Student: The target is flagellar protein FlhE from Yersinia enterocolitica: SGSWVADDIGITQSVRGVAISAKPLQSPVALAQDNARIVSISWRYQLMSAAPDGLQVKLCTPTRCMPLEGGSGLSRGLAGEAAATQLTFIYFIAGKGRVNPPLQVINHQVIVNYR

The starting antibody Fv, with heavy (HC) and light (LC) chains each numbered sequentially, is: VH: QVQLVQSGAEVKKPGASVKVSCKASGYTSEKQADNWVRQAPGQGLEWMGDILAFFDYTQYDKKFQGRVTMTRDTSISTAYMELSRLRSDDTAVYYCAREIEDPVGSVSMAVWGQGTTVTVSS VL: DIQMTQSPSFLSASVGDRVTITCRASQGINDYLAWYQQKPEKAPKRLIYATDNLQSGVPSRFSGSGSGTEFTLTISSLQPEDFATYYCQQLSSDQSTFGQGTKLEIK

Backbone model:
């Protein structure tokens, strides 16, 4: 078992109704176990301003996604996925038109627990 | 290259329902919305609504609220639009259309199906 | 709802002409406007998105401009294949709307 951590600068989005994918996150170090699997993920994203009404966020492997409730949490929604996988935050603001101030994600982070 | 292929023409009586399908082929993304637009004979384009099933997001134009249902079956890359309680003025060509990702974050419809003619007559 | 008014509704022009079609929004839509071309019995084709971004594969004689409430589509030198109906669409609100269309006919 073990864990890895990665973070990055998030996205900026000024338009509702368009999903935007951030740069994928992955383990900064090689995992000792070739076939390790995710048990749980602790995640967070930090916004410059208050979350706009209608904000929805998902965290995804190449094969499936889990919804994120609020700006931080712990979830087993990607349990069983390969621990060495890439993880992508995907942001969406329901509706159409401009969001003002823009959604600006200062940082987002995952802590992946695996076995 | 994405292509959208719609189900065939339909003839319906007033009061019935119609369900039009729109199958995407080629590379597709669950992050792109499916839009529905109709055009009555000799008339302009009329937006009916959109669905982004990935985020459980659906928006209908107020004119159709309560009569239209838009769904997507991701396993077969197919969107559906169902219009109930049909009237003669629902006679139109119905188009599906999809957004594509673009550098400026547009939600406009880059790819269109061939259209499905629905005729409502007594 | 945001109403989109196109002008003119009909336009007669010759091959080689410069043509301008205007779309006016009832309230500000920033740059969230697209232009579509439709030929008889065919699906619409997107020409321009976000006011002035040319769709891949669309000839450079097409251009868009504007902001806020007033937008234009320009065809710098009309070709025979450009005779069609043109629609603008606002994408700024939950209730997206099209202009009523501009039919461009050969003179």
């Amino acid at each position: 078992s073990g864990s890895w951590v990665a973070d990055d600068i998030g996205i900026t989005q000024s338009v509702r109704g368009v999903a935007i994918s951030a740069k994928p996150l992955q383990s900064p170090v090689a995992l000792a176990q070739d076939n390790a699997r995710i048990v749980s993920i602790s995640w967070r994203y930090q916004l410059m301003s208050a979350a706009p009404d209608g904000l929805q966020v998902k965290l995804c492997t190449p094969t499936r996604c889990m919804p994120l409730e609020g700006g931080s949490g712990l979830s087993r929604g990607l349990a069983g996925e390969a621990a060495a996988t890439q993880l992508t935050f995907i942001y969406f603001i329901a509706g159409k038109g401009r969001v003002n101030p823009p959604l600006q994600v200062i940082n987002h982070q995952v802590i992946v627990n695996y076995r | 290259q994405v292509q959208l292929v719609q189900s065939g023409a339909e003839v319906k009586k007033p009061g019935a329902s119609v369900k039009v399908s729109c199958k995407a082929s080629g590379y597709t993304s669950e992050k792109q919305a499916d839009n529905w637009v109709r055009q009555a004979p000799g008339q302009g384009l009329e937006w009916m609504g959109d669905i982004l099933a990935f985020f459980d997001y659906t928006q209908y134009d107020k004119k159709f609220q309560g009569r239209v249902t838009m769904t997507r079956d991701t396993s077969i890359s197919t969107a559906y639009m169902e219009l109930s309680r049909l009237r003669s003025d629902d006679t139109a060509v119905y188009y599906c259309a999809r957004e594509i990702e673009d550098p400026v974050g547009s939600v406009s419809m880059a790819v269109w199906g061939q259209g499905t003619t629905v005729t409502v007559s007594s | 709802d945001i109403q989109m008014t196109q002008s003119p509704s009909f336009l007669s022009a010759s091959v080689g002409d410069r043509v301008t079609i205007t779309c006016r929004a009832s309230q500000g839509i920033n740059d969230y406007l697209a232009w579509y071309q439709q030929k008889p019995e065919k699906a619409p084709k997107r020409l321009i998105y976000a006011t002035d971004n040319l769709q891949s594969g669309v000839p450079s004689r097409f251009s868009g401009s504007g902001s806020g409430t007033e937008f234009t589509l320009t065809i710098s030198s009309l070709q025979p294949e450009d005779f069609a109906t043109y629609y603008c669409q606002q994408l700024s609100s939950d209730q997206s709307t099209f202009g009523q269309g501009t039919k461009l006919e050969i003179k």

Tutor: All the structures and binding outcomes we discuss are computed predictions rather than measurements.

Student: Is the mutant with HC Asp50 to Glu, LC Tyr32 to Trp and LC Asp94 to Ser worse at binding than the start?

Tutor: No, it is predicted to be about equivalent, so the start remains our working design. HC Glu50 preserves the salt bridge to target Lys96, which LC 94 only grazes either way. LC Trp32 trades target Gly97 and Arg98 for Val15, apparently moving contact around without net gain.

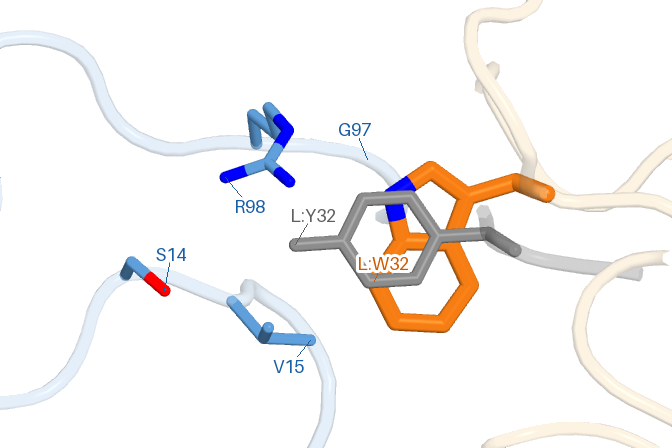
LC Tyr32 to Trp, with the old side chain gray, the new one orange, and target Ser14, Val15, Gly97 and Arg98 blue. Here and below, any dashes link polar atoms that lie close in one sampled model; a bond that most other predictions lack is treated as absent in the text.

Student: Do HC Leu52 to Asn, LC Asn30 to Asp and LC Ser93 to Arg make it stick better?

Tutor: Yes, predicted binding improves greatly, and this becomes the working design. LC Asn30 has no lasting contact, whereas Asp30 rests against target Arg98 and hydrogen-bonds to its backbone. HC 52 still meets target Phe92, and LC 93 still skims Lys96. An acid beside arginine plausibly helps, but the mutations share the credit.

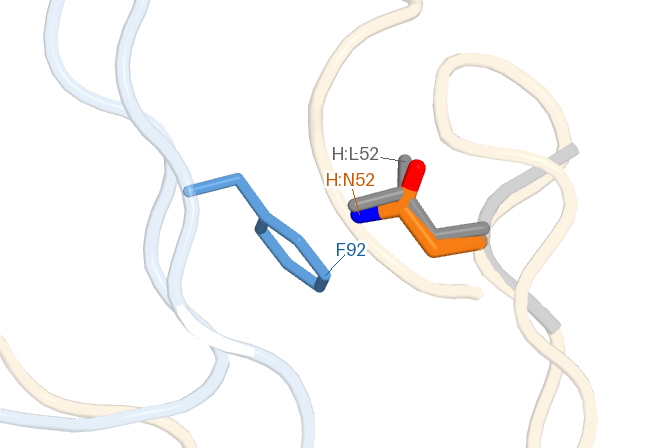
HC Leu52 to Asn beside target Phe92.

Student: Following HC Tyr57 to Glu, HC Gly105 to Trp and LC Asp94 to Leu, how does binding compare?

Tutor: It is predicted to be comparable, so none is kept. HC Glu57 gives up target Gly95 but hydrogen-bonds to Gln56, HC Trp105 settles against target Val15, and LC Leu94 retains a hydrogen bond to target Lys96. Losses elsewhere, including LC Asp30's bond to the target Arg98 backbone, may offset the gains.

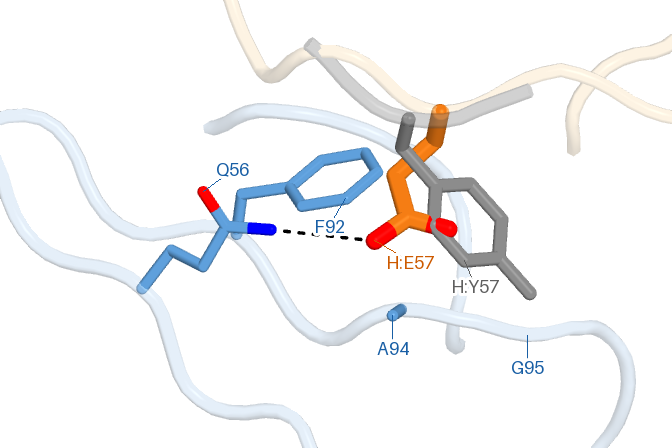
HC Tyr57 to Glu with target Gln56, Phe92, Ala94 and Gly95.

Student: Would HC Ser106 to Phe be a step backward?

Tutor: Yes, modelled binding worsens, so serine stays. Serine only brushes target Val18, while phenylalanine lies against Val15. Although polar contacts appear elsewhere, LC Tyr32 loses target Val15 and Arg98, suggesting that the new ring displaces a useful neighbour.

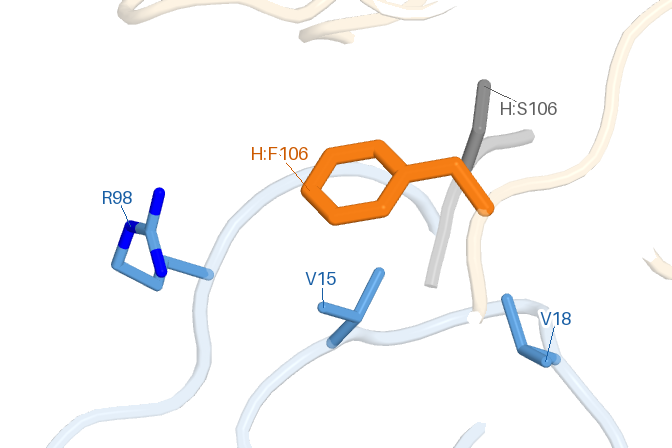
HC Ser106 to Phe with target Val15, Val18 and Arg98.

Student: True or false: combining HC Lys31 to Leu, HC Phe54 to Asp and HC Phe55 to Ile loosens binding.

Tutor: True, predicted binding is far weaker, and the mutant is dropped. In the working design, these positions cover target Ala19, Gln56, Lys58, Cys65, Ile90 and Phe92. Removing both rings and adding an acid probably suits that largely hydrophobic patch poorly, but the mutant cannot be placed reliably, so its contacts are unknown.

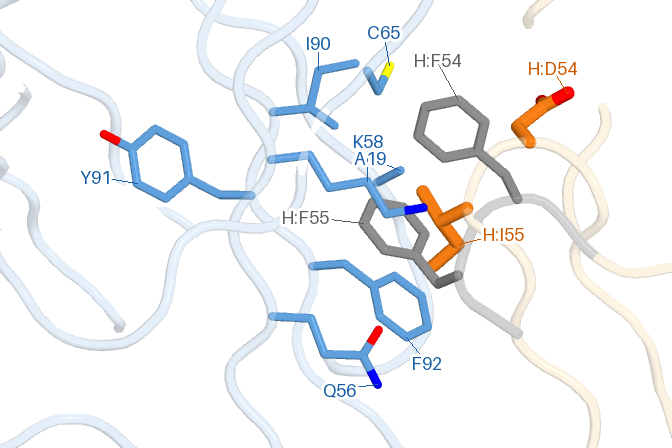
HC Phe54 to Asp and Phe55 to Ile with target Ala19, Gln56, Lys58, Cys65, Ile90 and Phe92.

Student: Is the mutant with HC Gly105 to Pro, LC Ser92 to Tyr and LC Arg93 to Asp a worse binder?

Tutor: No, it is predicted to be better, and becomes the working design. HC Pro105 nestles against target Val15 and Val18, which glycine hardly reaches, and may stiffen its own loop. LC Tyr92 bonds backbone to backbone with target Gly97, LC 93 stays peripheral, and LC Asp30 switches to a salt bridge with target Arg98. No mutation's contribution is isolated.

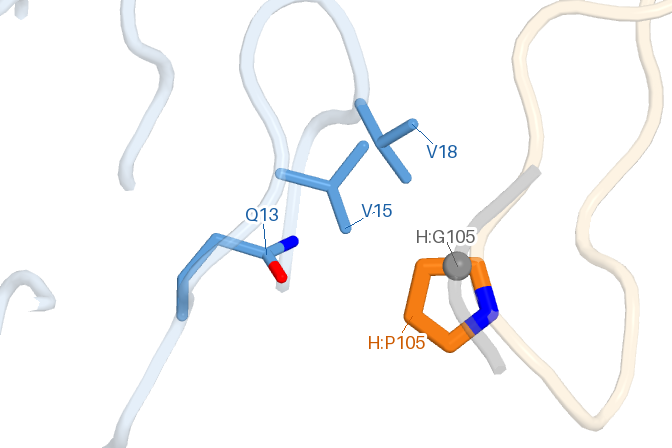
HC Gly105 to Pro with target Gln13, Val15 and Val18.

Student: Do HC Lys31 to Leu, HC Asn52 to Leu and LC Leu91 to Asn improve the grip?

Tutor: No, predicted binding stays roughly where it is, and so does the working design. HC 31 still touches target Ala19 and Ile90, HC 52 still meets Phe92, and LC 91 remains marginal. Lysine's hydrocarbon stem may be what serves at HC 31, a job leucine can also do.

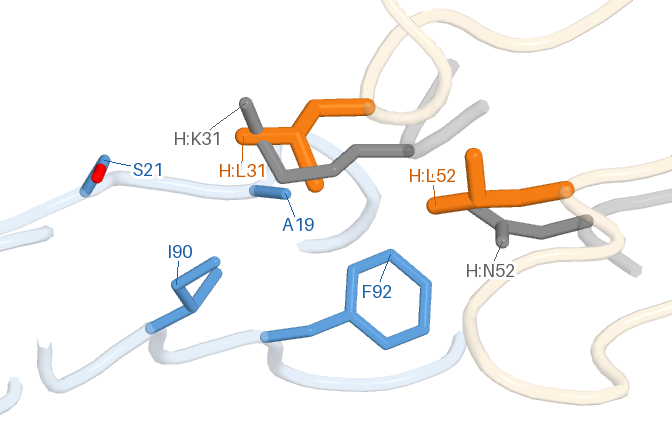
HC Lys31 to Leu and Asn52 to Leu with target Ala19, Ser21, Ile90 and Phe92.

Student: How does binding compare after HC Pro105 to Gly, LC Leu33 to Val and LC Leu91 to Asp?

Tutor: It is computed to be worse, so these are set aside. HC Gly105 largely lets go of target Val15 and Val18, while LC 33 and 91 make little or no target contact before or after. That fits a useful role for proline, though the LC mutations could also disturb the antibody's own packing.

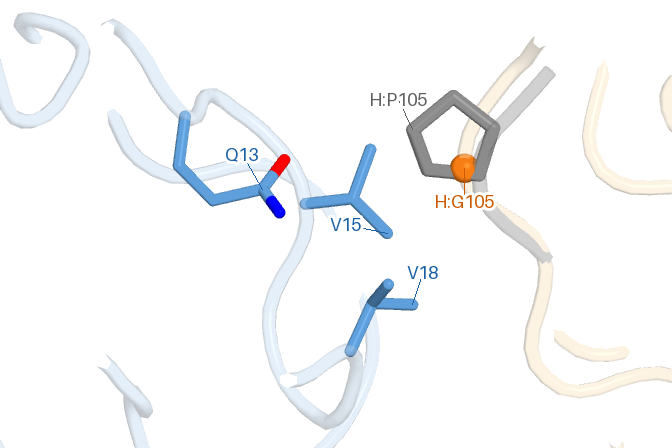
HC Pro105 to Gly with target Gln13, Val15 and Val18.

Student: Does LC Tyr92 to Asp reduce the hold on the target?

Tutor: No, the predicted hold is slightly firmer, and the mutation joins the working design. The backbone hydrogen bond to target Gly97 disappears, leaving only glancing contact with Lys96, Gly97 and Arg98. The contacts do not explain the gain; perhaps a smaller side chain fits more easily.

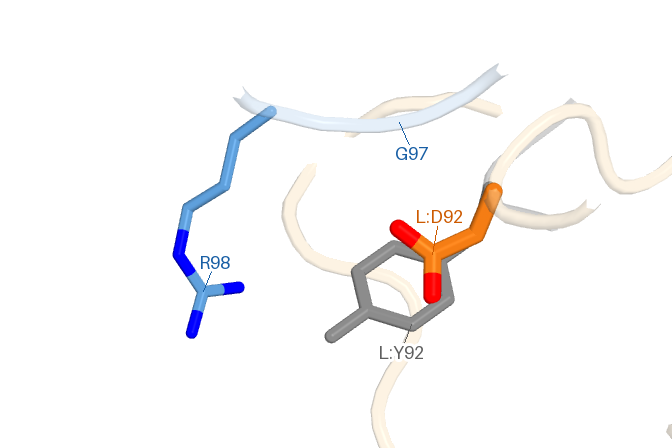
LC Tyr92 to Asp with target Gly97 and Arg98.

Student: Would HC Asp50 to Glu, HC Tyr57 to Leu and LC Leu91 to Asp set the binder back?

Tutor: Yes, modelled binding worsens greatly, and none is carried forward. HC Glu50 keeps the salt bridge to target Lys96, and LC Asp91 adds its own. However, HC Leu57 loses target Gly95, HC Pro105 loses Val18, and HC Phe55 loses its backbone bond to Gln56. Crowding acids around a lysine may cost more than it returns, though the cause is not isolated.

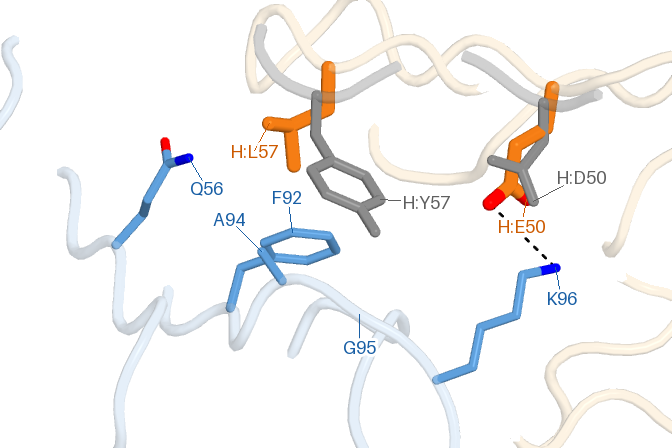
HC Tyr57 to Leu and Asp50 to Glu with target Phe92, Ala94, Gly95 and Lys96.

Student: True or false: the mutant with HC Asn52 to Leu, LC Leu91 to Gly and LC Asp93 to Ser binds less tightly.

Tutor: True, by prediction, so the working design stands. HC Leu52 sits more fully against target Phe92, and both LC positions stay marginal. Elsewhere, HC Lys31 and Phe55 lose target Ala19, and HC Pro105 loses Val18. Glycine might loosen the LC loop, but the local contacts offer no clear cause.

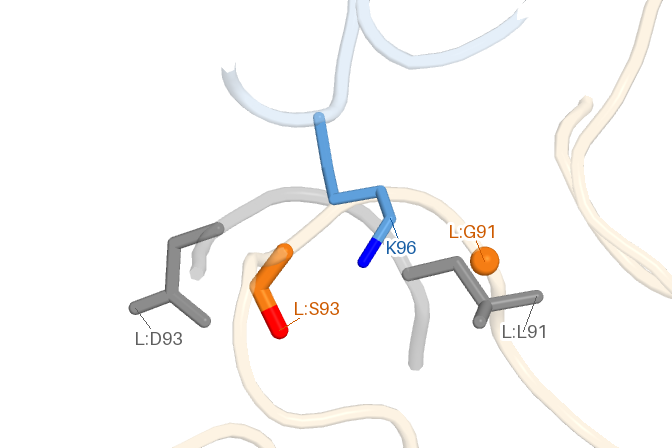
LC Leu91 to Gly and Asp93 to Ser near target Lys96.

Student: Is binding worse with LC Leu91 to Ser, LC Asp93 to Arg and LC Ser96 to Thr?

Tutor: No, it is expected to be about equivalent, and they are not adopted. From glancing contacts with target Lys96, LC Ser91 moves closer and LC Arg93 forms a backbone hydrogen bond, while LC Thr96 changes little. The same target Ala19 and Val18 contacts vanish as in the previous mutant, though here HC Gln32 picks up target Ala19, possibly compensating.

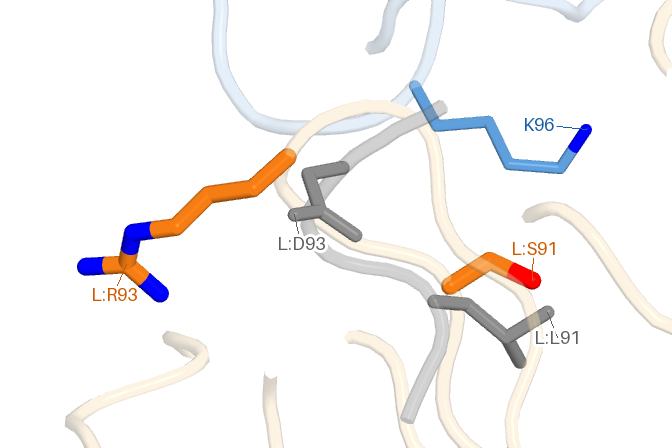
LC Leu91 to Ser and Asp93 to Arg near target Lys96.

Student: Do HC Phe54 to Tyr, HC Tyr57 to Ile and LC Tyr32 to Asn make it stick better?

Tutor: No, predicted binding hardly moves, so the working design is unchanged. HC Tyr54 keeps target Lys58 but loses Cys65 and Ile90, HC Ile57 retains only target Ala94, and LC Asn32 nearly disengages. LC Asp31 takes over from Asp30 in the salt bridge to target Arg98. The contacts do not explain why so much lost packing is tolerated.

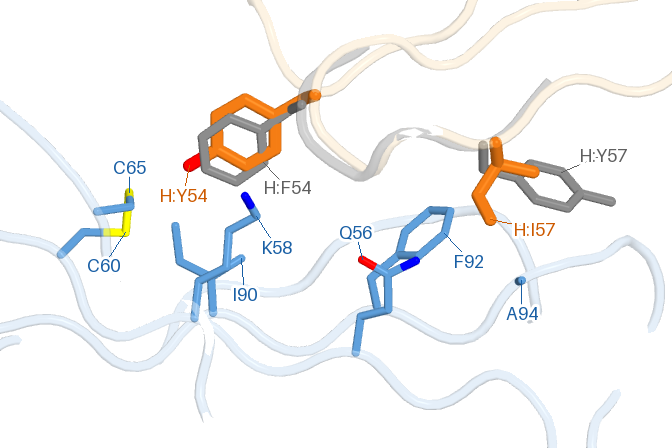
HC Phe54 to Tyr and Tyr57 to Ile with target Lys58, Cys65, Ile90, Phe92 and Ala94.

Student: Following LC Asp92 to Ser, how does the binder compare?

Tutor: It is predicted to bind comparably, so aspartate stays. Both residues merely skim target Lys96 and Gly97, and serine drops the faint contact with Arg98. Negative charge therefore seems unnecessary at LC 92.

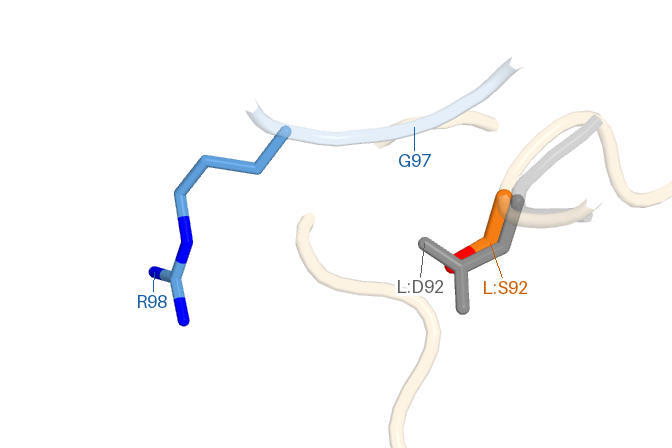
LC Asp92 to Ser with target Gly97 and Arg98.

Student: Which design comes out best overall?

Tutor: The one that differs from the start by HC Leu52 to Asn, HC Gly105 to Pro, LC Asn30 to Asp, LC Ser92 to Asp and LC Ser93 to Asp. It is predicted to bind far better than the start, with a confidently modelled interface.

Its sequence is: VH: QVQLVQSGAEVKKPGASVKVSCKASGYTSEKQADNWVRQAPGQGLEWMGDINAFFDYTQYDKKFQGRVTMTRDTSISTAYMELSRLRSDDTAVYYCAREIEDPVPSVSMAVWGQGTTVTVSS VL: DIQMTQSPSFLSASVGDRVTITCRASQGIDDYLAWYQQKPEKAPKRLIYATDNLQSGVPSRFSGSGSGTEFTLTISSLQPEDFATYYCQQLDDDQSTFGQGTKLEIK

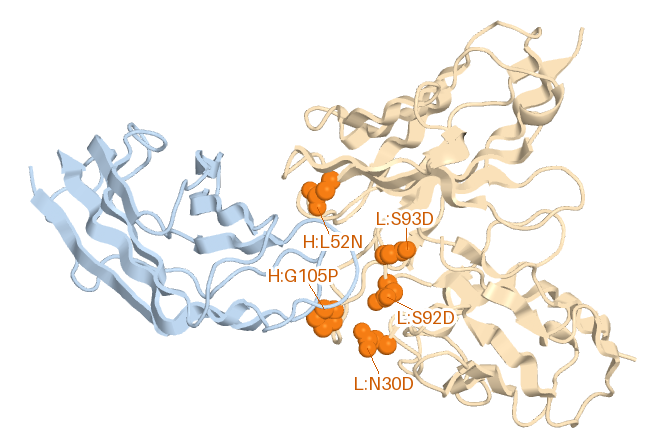
The whole final complex, with the target pale blue, the binder pale orange and side chains that differ from the start as orange spheres.

Student: What does this target want from a binder?

Tutor: The predictions favor aromatic rings at HC 54 and 55 over the target's strand residues Lys58, Ile90 and Phe92, flanked by a side chain with hydrocarbon bulk at HC 31. They favor compact proline at HC 105 against target Val15 and Val18. Along the target's basic loop, they favor acids at HC 50 for Lys96 and LC 30 for Arg98, with LC 94 bonding to target Lys96. HC Tyr57 and LC Tyr32 add packing but appear replaceable in some combinations.

They disfavor phenylalanine at HC 106 and, on evidence from combined mutations only, losing both rings at HC 54 and 55 or placing aspartate or glycine at LC 91. A new contact, even a salt bridge, may not improve predicted binding when existing ones give way.